Antibody Fv edits against a bacterial fructose-6-phosphate aldolase

Target, a TalC/MipB family fructose-6-phosphate aldolase: MHTLASQGIKTNVTLIFSVAQGLMAAKSGATYISPFVGQLDDGGNEGLKLIRDLRTVMDNYGFSTEIIASSLRTIKDVEEVAIASSHIAAIPEALIPSLWEHALTTEGIAQYTRDWGNMNGPT

Starting Fv, numbered sequentially along each chain: VH: QVQLQQPGSELVRPGASVKLSCKASGYDFKLSYTHWVKQRPGQGLEWIGNIMPYDRSTNYNEKFKRKATLTVDTSSNTAYMELSSLTSEDSAVYFCTVGGLSYWGQGTSVTVSS VL: DVVMTQTPLSLPVSLGDQASISCRSSQSVESDYGFNYLHWYLQKPGQSPKLLIYKADYLDSGVPDRFSGSGSGTDFTLKISRVEAEDLGVYFCSQTYNGSFTFGGGTKLEIK

Structure prediction before any mutation:
Amino acid sequence: MHTLASQGIKTNVTLIFSVAQGLMAAKSGATYISPFVGQLDDGGNEGLKLIRDLRTVMDNYGFSTEIIASSLRTIKDVEEVAIASSHIAAIPEALIPSLWEHALTTEGIAQYTRDWGNMNGPT
Amino acid sequence: QVQLQQPGSELVRPGASVKLSCKASGYDFKLSYTHWVKQRPGQGLEWIGNIMPYDRSTNYNEKFKRKATLTVDTSSNTAYMELSSLTSEDSAVYFCTVGGLSYWGQGTSVTVSS
Amino acid sequence: DVVMTQTPLSLPVSLGDQASISCRSSQSVESDYGFNYLHWYLQKPGQSPKLLIYKADYLDSGVPDRFSGSGSGTDFTLKISRVEAEDLGVYFCSQTYNGSFTFGGGTKLEIK
Repeated sequence: MHTLASQGIKTNVTLIFSVAQGLMAAKSGATYISPFVGQLDDGGNEGLKLIRDLRTVMDNYGFSTEIIASSLRTIKDVEEVAIASSHIAAIPEALIPSLWEHALTTEGIAQYTRDWGNMNGPT
Repeated sequence: QVQLQQPGSELVRPGASVKLSCKASGYDFKLSYTHWVKQRPGQGLEWIGNIMPYDRSTNYNEKFKRKATLTVDTSSNTAYMELSSLTSEDSAVYFCTVGGLSYWGQGTSVTVSS
Repeated sequence: DVVMTQTPLSLPVSLGDQASISCRSSQSVESDYGFNYLHWYLQKPGQSPKLLIYKADYLDSGVPDRFSGSGSGTDFTLKISRVEAEDLGVYFCSQTYNGSFTFGGGTKLEIK
């Protein structure tokens, strides 16, 4: 969906790789921004740091834009994006069985999640 | 399934340049870093650099900044590495790899021969 | 540069033995969030490296569970509980922390 949010349409600005990109999307009225944790890590740029920095910016400016942490590969990724204060996590279907086992073992770190159908996996 | 196709070998003369290809399939090429790695016979692995096809940004190992040039052709899902001013020290196997070094091509053996 | 040092350089074994390979980094490869950006590969003669373990202790898809990884910060270990013939080859560790990509020198696992 394009970012013509001036008509009240909910938008998700994907492909967020920097704080500046996230800030610009939020100032343009984006409903969601989707940082790509796995791709950032693959390039040597720590994806969790971006999640935390984006959340700080959203809170500092009082934006209502929510972060969808995307391209997650492991249960630890899911847990750590929750700790980094991501609003939403896009969980690949392959992780769901392991997440269920882990949540029962660790007293269920609960976070609102959405599976966006990331079919490419952690690349 | 992720696939990276590289030519098996290249024979080149000293002082020349060679452009190595890495044709990708089975993943989103535009949104994935392609990395290049050198392996000389009996030597370890050396990271050369990477490129993000989406914005064509590159990062290079300082040792290779004046040796290697990384490019992509997004219409053919192909990454390229050009090696310039070849010497015998450039004789090696060169791999392309994606997914944070998770999936590797079969490598191209470059032989620099006088 | 982050220097990765593997020991031993050569590890002769009998089939069925346990094997243990060490990798040490000159700087921590652990993020502020507890991820260790340390990975293990097996390279057989004439082949490309194959990922076995990523982020210190996560097995790649299809890797047998006789492989395991452990460690944090600067000190990491790959273990094989029962060596099989298909496990023979050269093992590399690598680190991918914060834009730096370096490899250990390799450990050759071979039949004694």

All structures and binding outcomes here are predicted, not measured.

Candidate 1. Light-chain Y33D+Y54H+N98Y sends computed binding sharply down from the starting design, which remains the template, or best design so far. Light-chain Y33, in CDR-L1, had covered target L48, K49 and R52, and Y54 had touched target T74. Aspartate probably cannot replace that broad aromatic surface, but the candidate cannot be placed reliably.

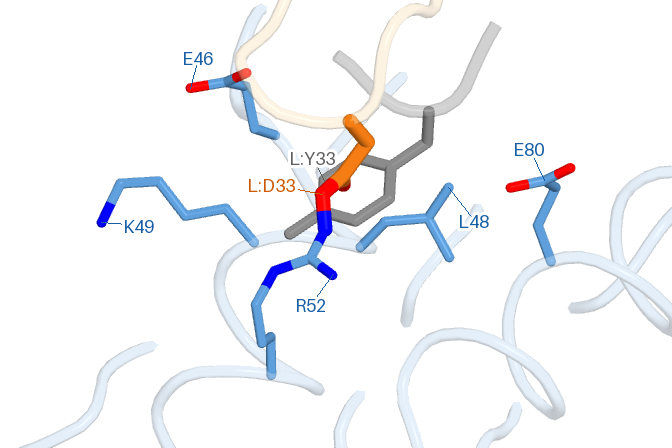
Light-chain Y33D near target L48, K49 and R52, with the old side chain gray, the new one orange and target residues blue. Only one of the repeated predictions is pictured each time, with dashes for its possible hydrogen bonds; the text goes by what most predictions agree on, which may be fewer bonds.

Candidate 2. With heavy-chain L31M+G100S and light-chain G34Q+Y37R, computed binding goes down. The replaced glycines had made backbone hydrogen bonds, heavy-chain G100 to target D42 and light-chain G34 to target K76. Side chains might disturb these close approaches, though the modelled complex is too uncertain to tell.

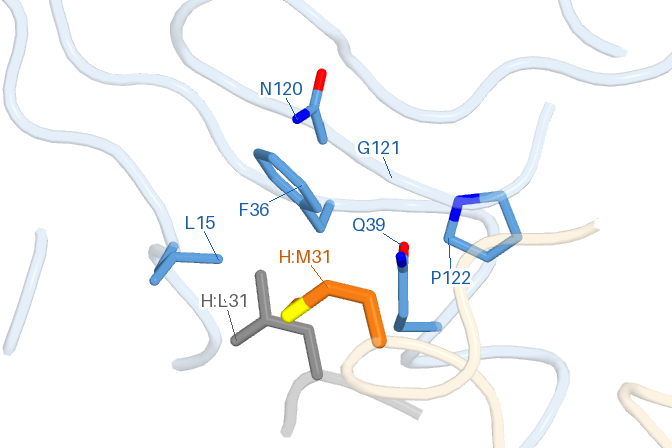
Heavy-chain L31M near target L15, F36 and Q39.

Candidate 3. Heavy-chain Y27T+H35Y brings a steep fall in computed binding. Y27 had no persistent contact, whereas H35 hydrogen-bonded to the backbone of target D42. Tyrosine may be too bulky there, but no dependable binding geometry emerges.

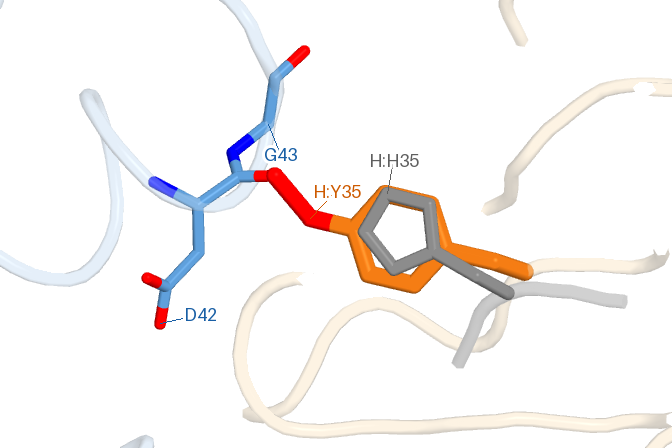
Heavy-chain H35Y near target D42 and G43.

Candidate 4. Computed binding goes up with heavy-chain L31I and light-chain T96S, and both enter the template. In CDR-H1, I31 keeps leucine's contact with target L15 and adds F36, while light-chain 96 still only grazes target G44. Heavy-chain Y54 also reaches target F17, and heavy-chain N50 bonds to the target G43 backbone. Fuller hydrophobic coverage is a plausible cause.

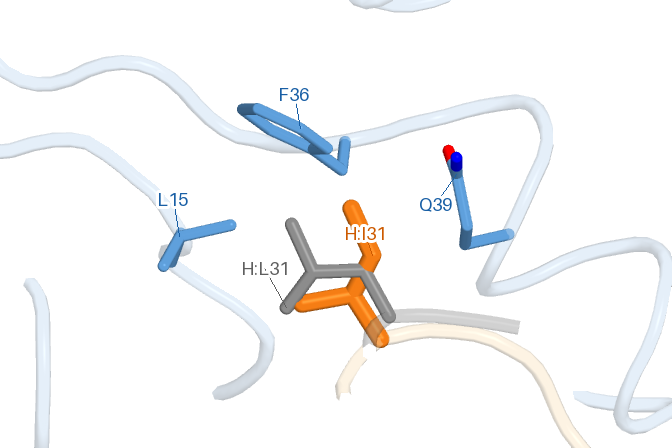
Heavy-chain L31I near target L15, F36 and Q39.

Candidate 5. Heavy-chain M52F+D55L+G99Y with light-chain Y97F raises computed binding, and all are carried forward. In CDR-H2, F52 keeps methionine's contact with target F17, and L55 joins it where aspartate made no stable contact. Nonpolar groups probably suit that ring. The other edited positions remain peripheral, while heavy-chain G100 regains its bond to target D42 and heavy-chain N50 loses its bond.

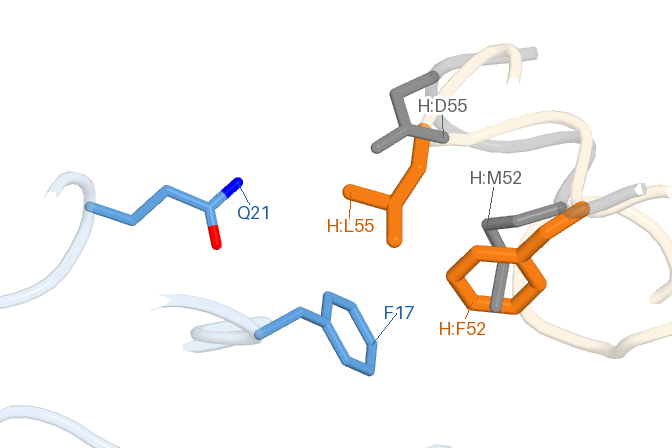
Heavy-chain M52F+D55L near target F17 and Q21.

Candidate 6. For heavy-chain Y27E with light-chain F35I+Y54T, computed binding goes up, making this the template. Light-chain I35 retains target L48 and E80 but drops K76, light-chain T54 gives up target T74, and heavy-chain 27 stays out of contact. These contact losses do not explain the gain.

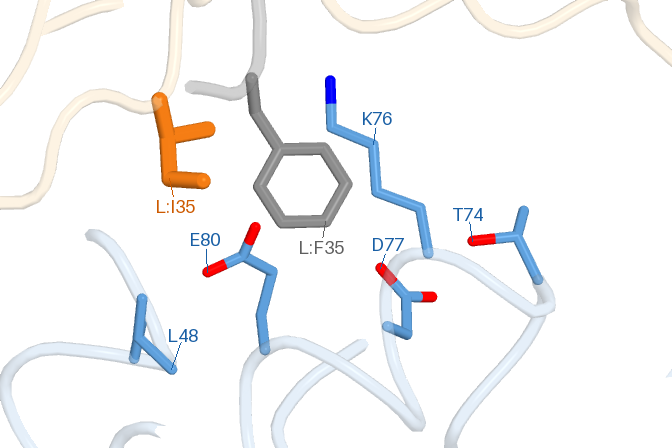
Light-chain F35I near target L48, K76 and E80.

Candidate 7. Heavy-chain H35Y plus light-chain Y37R+G99H+F101H drives computed binding far down. Light-chain R37 forms salt bridges with target D41 and E46, and heavy-chain Y35 keeps the bond to target D42. However, CDR-L3 loses the backbone pairing of G99 with target G44 and the F101 ring's cover of target G43 and G44. Heavy-chain Y33 also loses its hydrogen bond to target N45. Close fit around these glycines may matter more than added charge pairs.

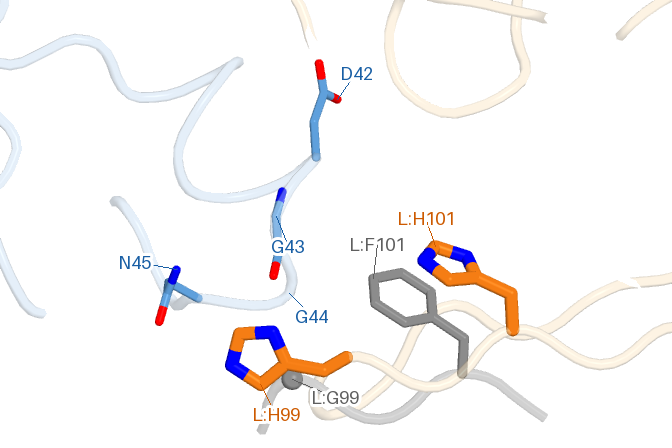
Light-chain G99H+F101H near target D42, G43, G44 and N45.

Candidate 8. Light-chain F97L+S100T leaves computed binding about level, and the template stands. Neither CDR-L3 position makes substantial contact before or after. Light-chain Y37 and N98 gain hydrogen bonds to target E46 and G44 respectively, perhaps offsetting the lost bond between heavy-chain Y33 and target N45.

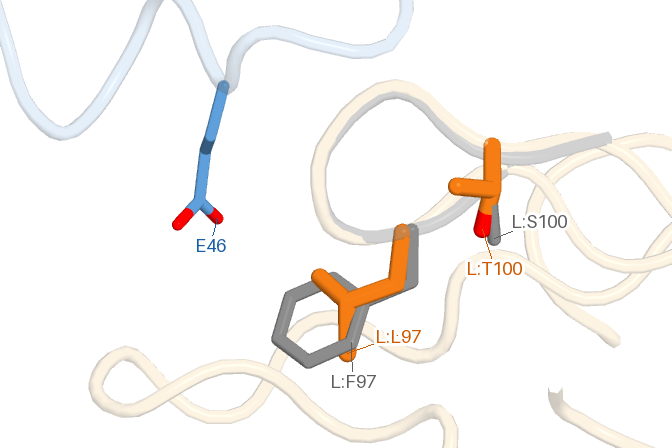
Light-chain F97L+S100T near target E46.

Candidate 9. Computed binding plunges with heavy-chain I31H+Y54S and light-chain Y33R+S96E. Light-chain R33 trades tyrosine's coverage of target E46, L48, K49 and R52 for a salt bridge with E80. Heavy-chain S54 loses target F17 and only brushes L15. Removing these aromatic surfaces is a likely cost, and light-chain D32, though now paired with target R52, sits near the like-charged E46.

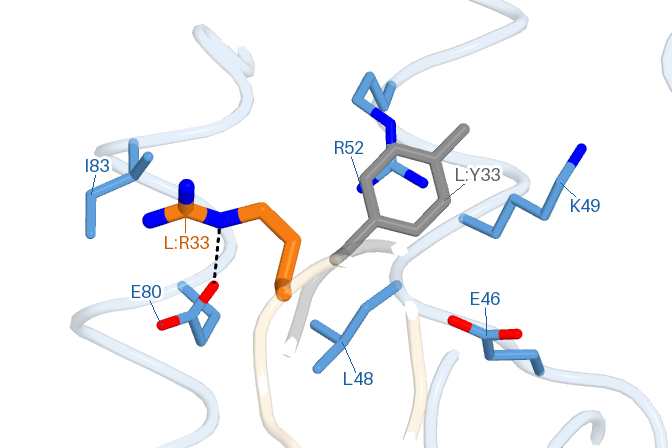
Light-chain Y33R near target L48, K49, R52 and E80.

Candidate 10. Heavy-chain H35K with light-chain D57Y+Y58T lowers computed binding. Heavy-chain K35 still bonds to target D42, and light-chain T58 still touches target T74, but Y57 cannot make aspartate's salt bridge with target K76. That loss may contribute, along with lost hydrogen bonds to target N45 and E46.

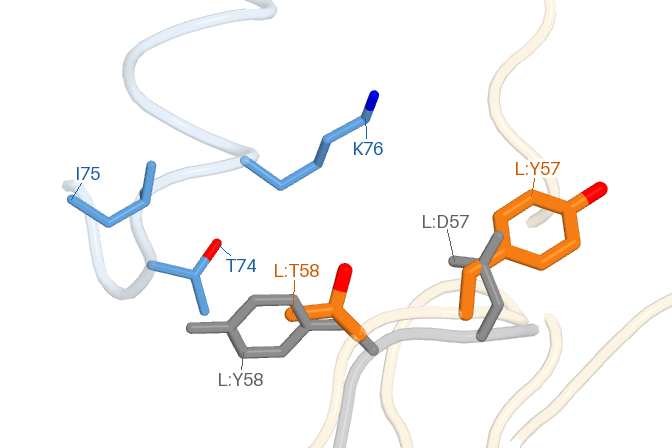
Light-chain D57Y+Y58T near target T74, I75 and K76.

Candidate 11. With heavy-chain Y33V and light-chain K55S+N98Y, computed binding goes down heavily. Heavy-chain Y33 had rested against target D42 and G43 and bonded to N45, while light-chain K55 paired with target D41 and D77. Valine and serine seem ill-suited to those roles, although the new arrangement cannot be modelled with confidence.

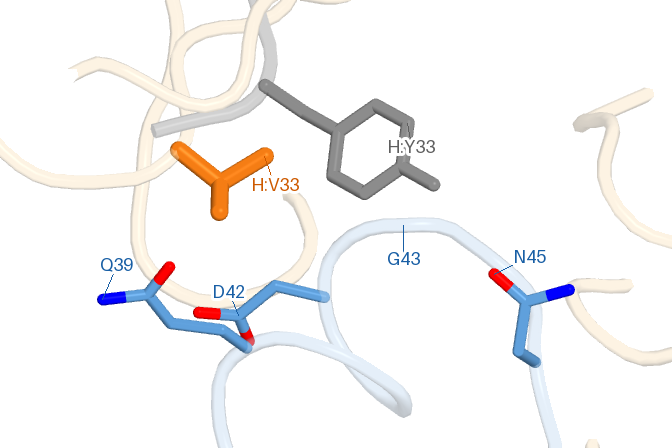
Heavy-chain Y33V near target D42, G43 and N45.

Candidate 12. Heavy-chain L55M with light-chain Y37F+Y58R makes little difference to computed binding and is not kept. Heavy-chain M55 holds target F17 and adds Q21, and light-chain F37 still meets target E46. Light-chain R58 exchanges target T74 for contact with K76 and salt bridges with D77 and E80. This helix appears to accept either chemistry.

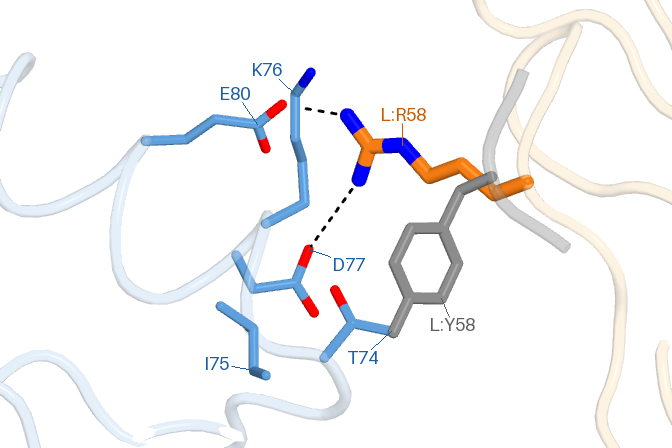
Light-chain Y58R near target T74, K76, D77 and E80.

Candidate 13. Heavy-chain F52R+L55D and light-chain I35F+F97Y produce a large drop in computed binding. Heavy-chain R52 only skims target F17 and loses Q39, D55 disengages, and heavy-chain Y33 loses target D42 and N45. Light-chain F35 recovers target K76. Charged residues are probably poor partners for the F17 ring.

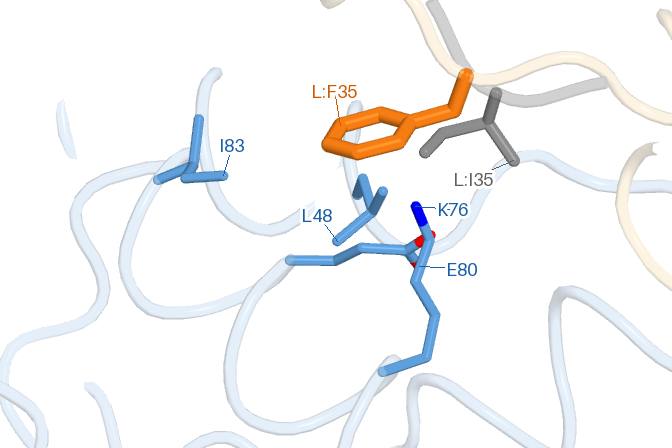
Light-chain I35F near target L48, K76 and E80.

Candidate 14. Computed binding declines with heavy-chain L55F and light-chain Y37W+Y58S+F101Y. Light-chain Y101 bonds to the target D42 backbone instead of covering G43 and G44, and heavy-chain H35 loses its own bond there, suggesting competition. Light-chain W37 adds target D41, but S58 loses target T74, and heavy-chain Y54 and F55 both leave target F17.

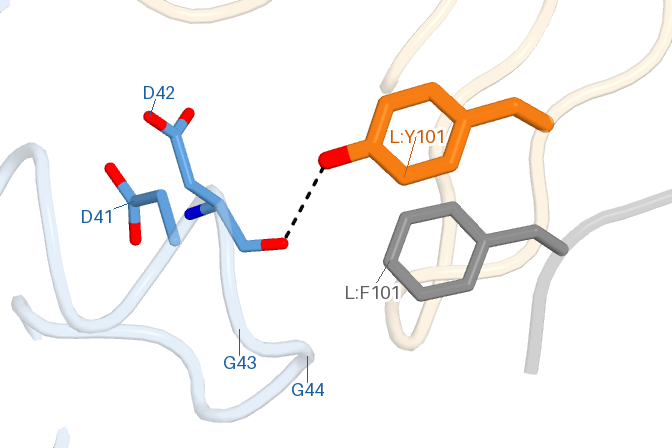
Light-chain F101Y near target D42, G43 and G44.

Candidate 15. Light-chain D57N+G99N takes computed binding down. N99 preserves the backbone bond to target G44, but neutral N57 loses the salt bridge with target K76, and light-chain Y58 slips off target T74. Together with candidate 10, this suggests that the negative charge matters, though neither isolates it.

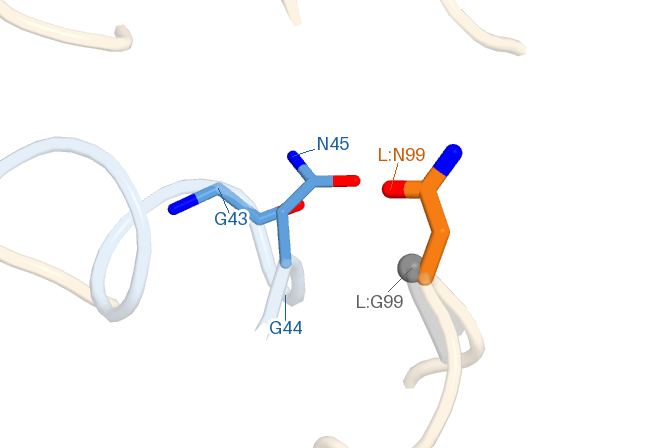
Light-chain G99N near target G43, G44 and N45.

Candidate 16. Under heavy-chain Y33F+Y54F+L55F, computed binding falls steeply. F33 still lies against target D42 and G43 but lacks the hydroxyl for N45. F54 keeps target L15 and loses F17, which F55 still touches. Candidate 8 lost the N45 bond without a net penalty, so the CDR-H2 edits may share the cost.

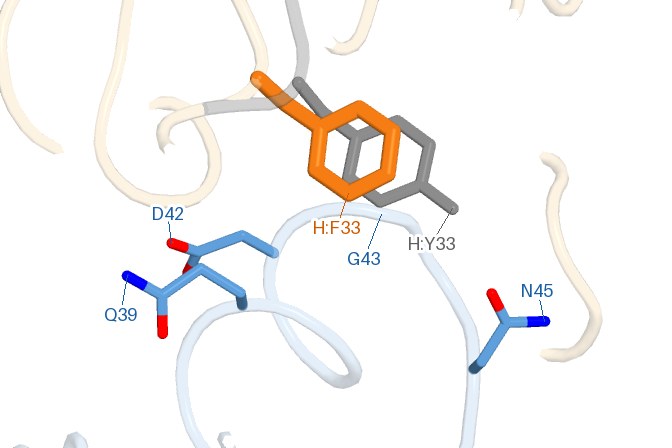
Heavy-chain Y33F near target D42, G43 and N45.

The best design is candidate 6, carrying heavy-chain Y27E+L31I+M52F+D55L+G99Y and light-chain F35I+Y54T+T96S+Y97F. Its computed binding is far above the start, and its predicted interface is moderately confident.

Final sequence: VH: QVQLQQPGSELVRPGASVKLSCKASGEDFKISYTHWVKQRPGQGLEWIGNIFPYLRSTNYNEKFKRKATLTVDTSSNTAYMELSSLTSEDSAVYFCTVYGLSYWGQGTSVTVSS VL: DVVMTQTPLSLPVSLGDQASISCRSSQSVESDYGINYLHWYLQKPGQSPKLLITKADYLDSGVPDRFSGSGSGTDFTLKISRVEAEDLGVYFCSQSFNGSFTFGGGTKLEIK

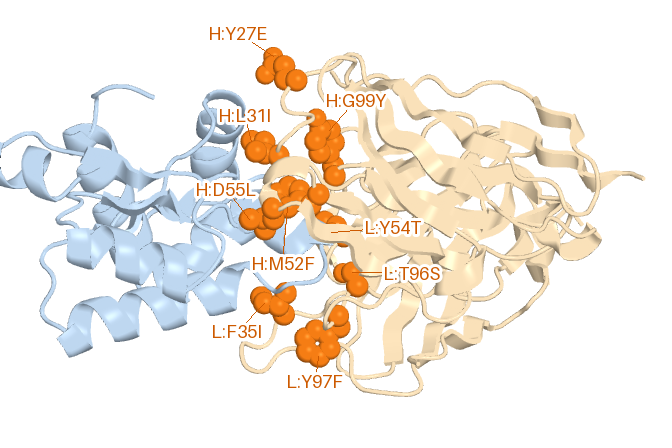
The final complex, with the target pale blue, the binder pale orange and side chains that differ from the start as orange spheres.

Because edits always came in groups, preferences at single positions are inferences. The predictions favor hydrophobic cover for target L15 and F17, supplied by heavy-chain I31, F52, Y54 and L55. Along target D42 to N45, they favor close fit and hydrogen bonding from heavy-chain Y33, H35 and G100 and light-chain G99, with the nonpolar ring of light-chain F101 over the target's glycines. Target L48, K49 and R52 appear to want the aromatic face of light-chain Y33, with I35 also against L48. Complementary charges are favored at light-chain K55, facing target D41 and D77, and D57, facing target K76.

The predictions argue against charges beside target F17, bulkier residues at heavy-chain 35, replacing either chain's Y33, and neutralizing light-chain K55 or D57. Extra salt bridges bring no net computed gain in these candidates, so the predictions favor keeping existing packing over trading it for them.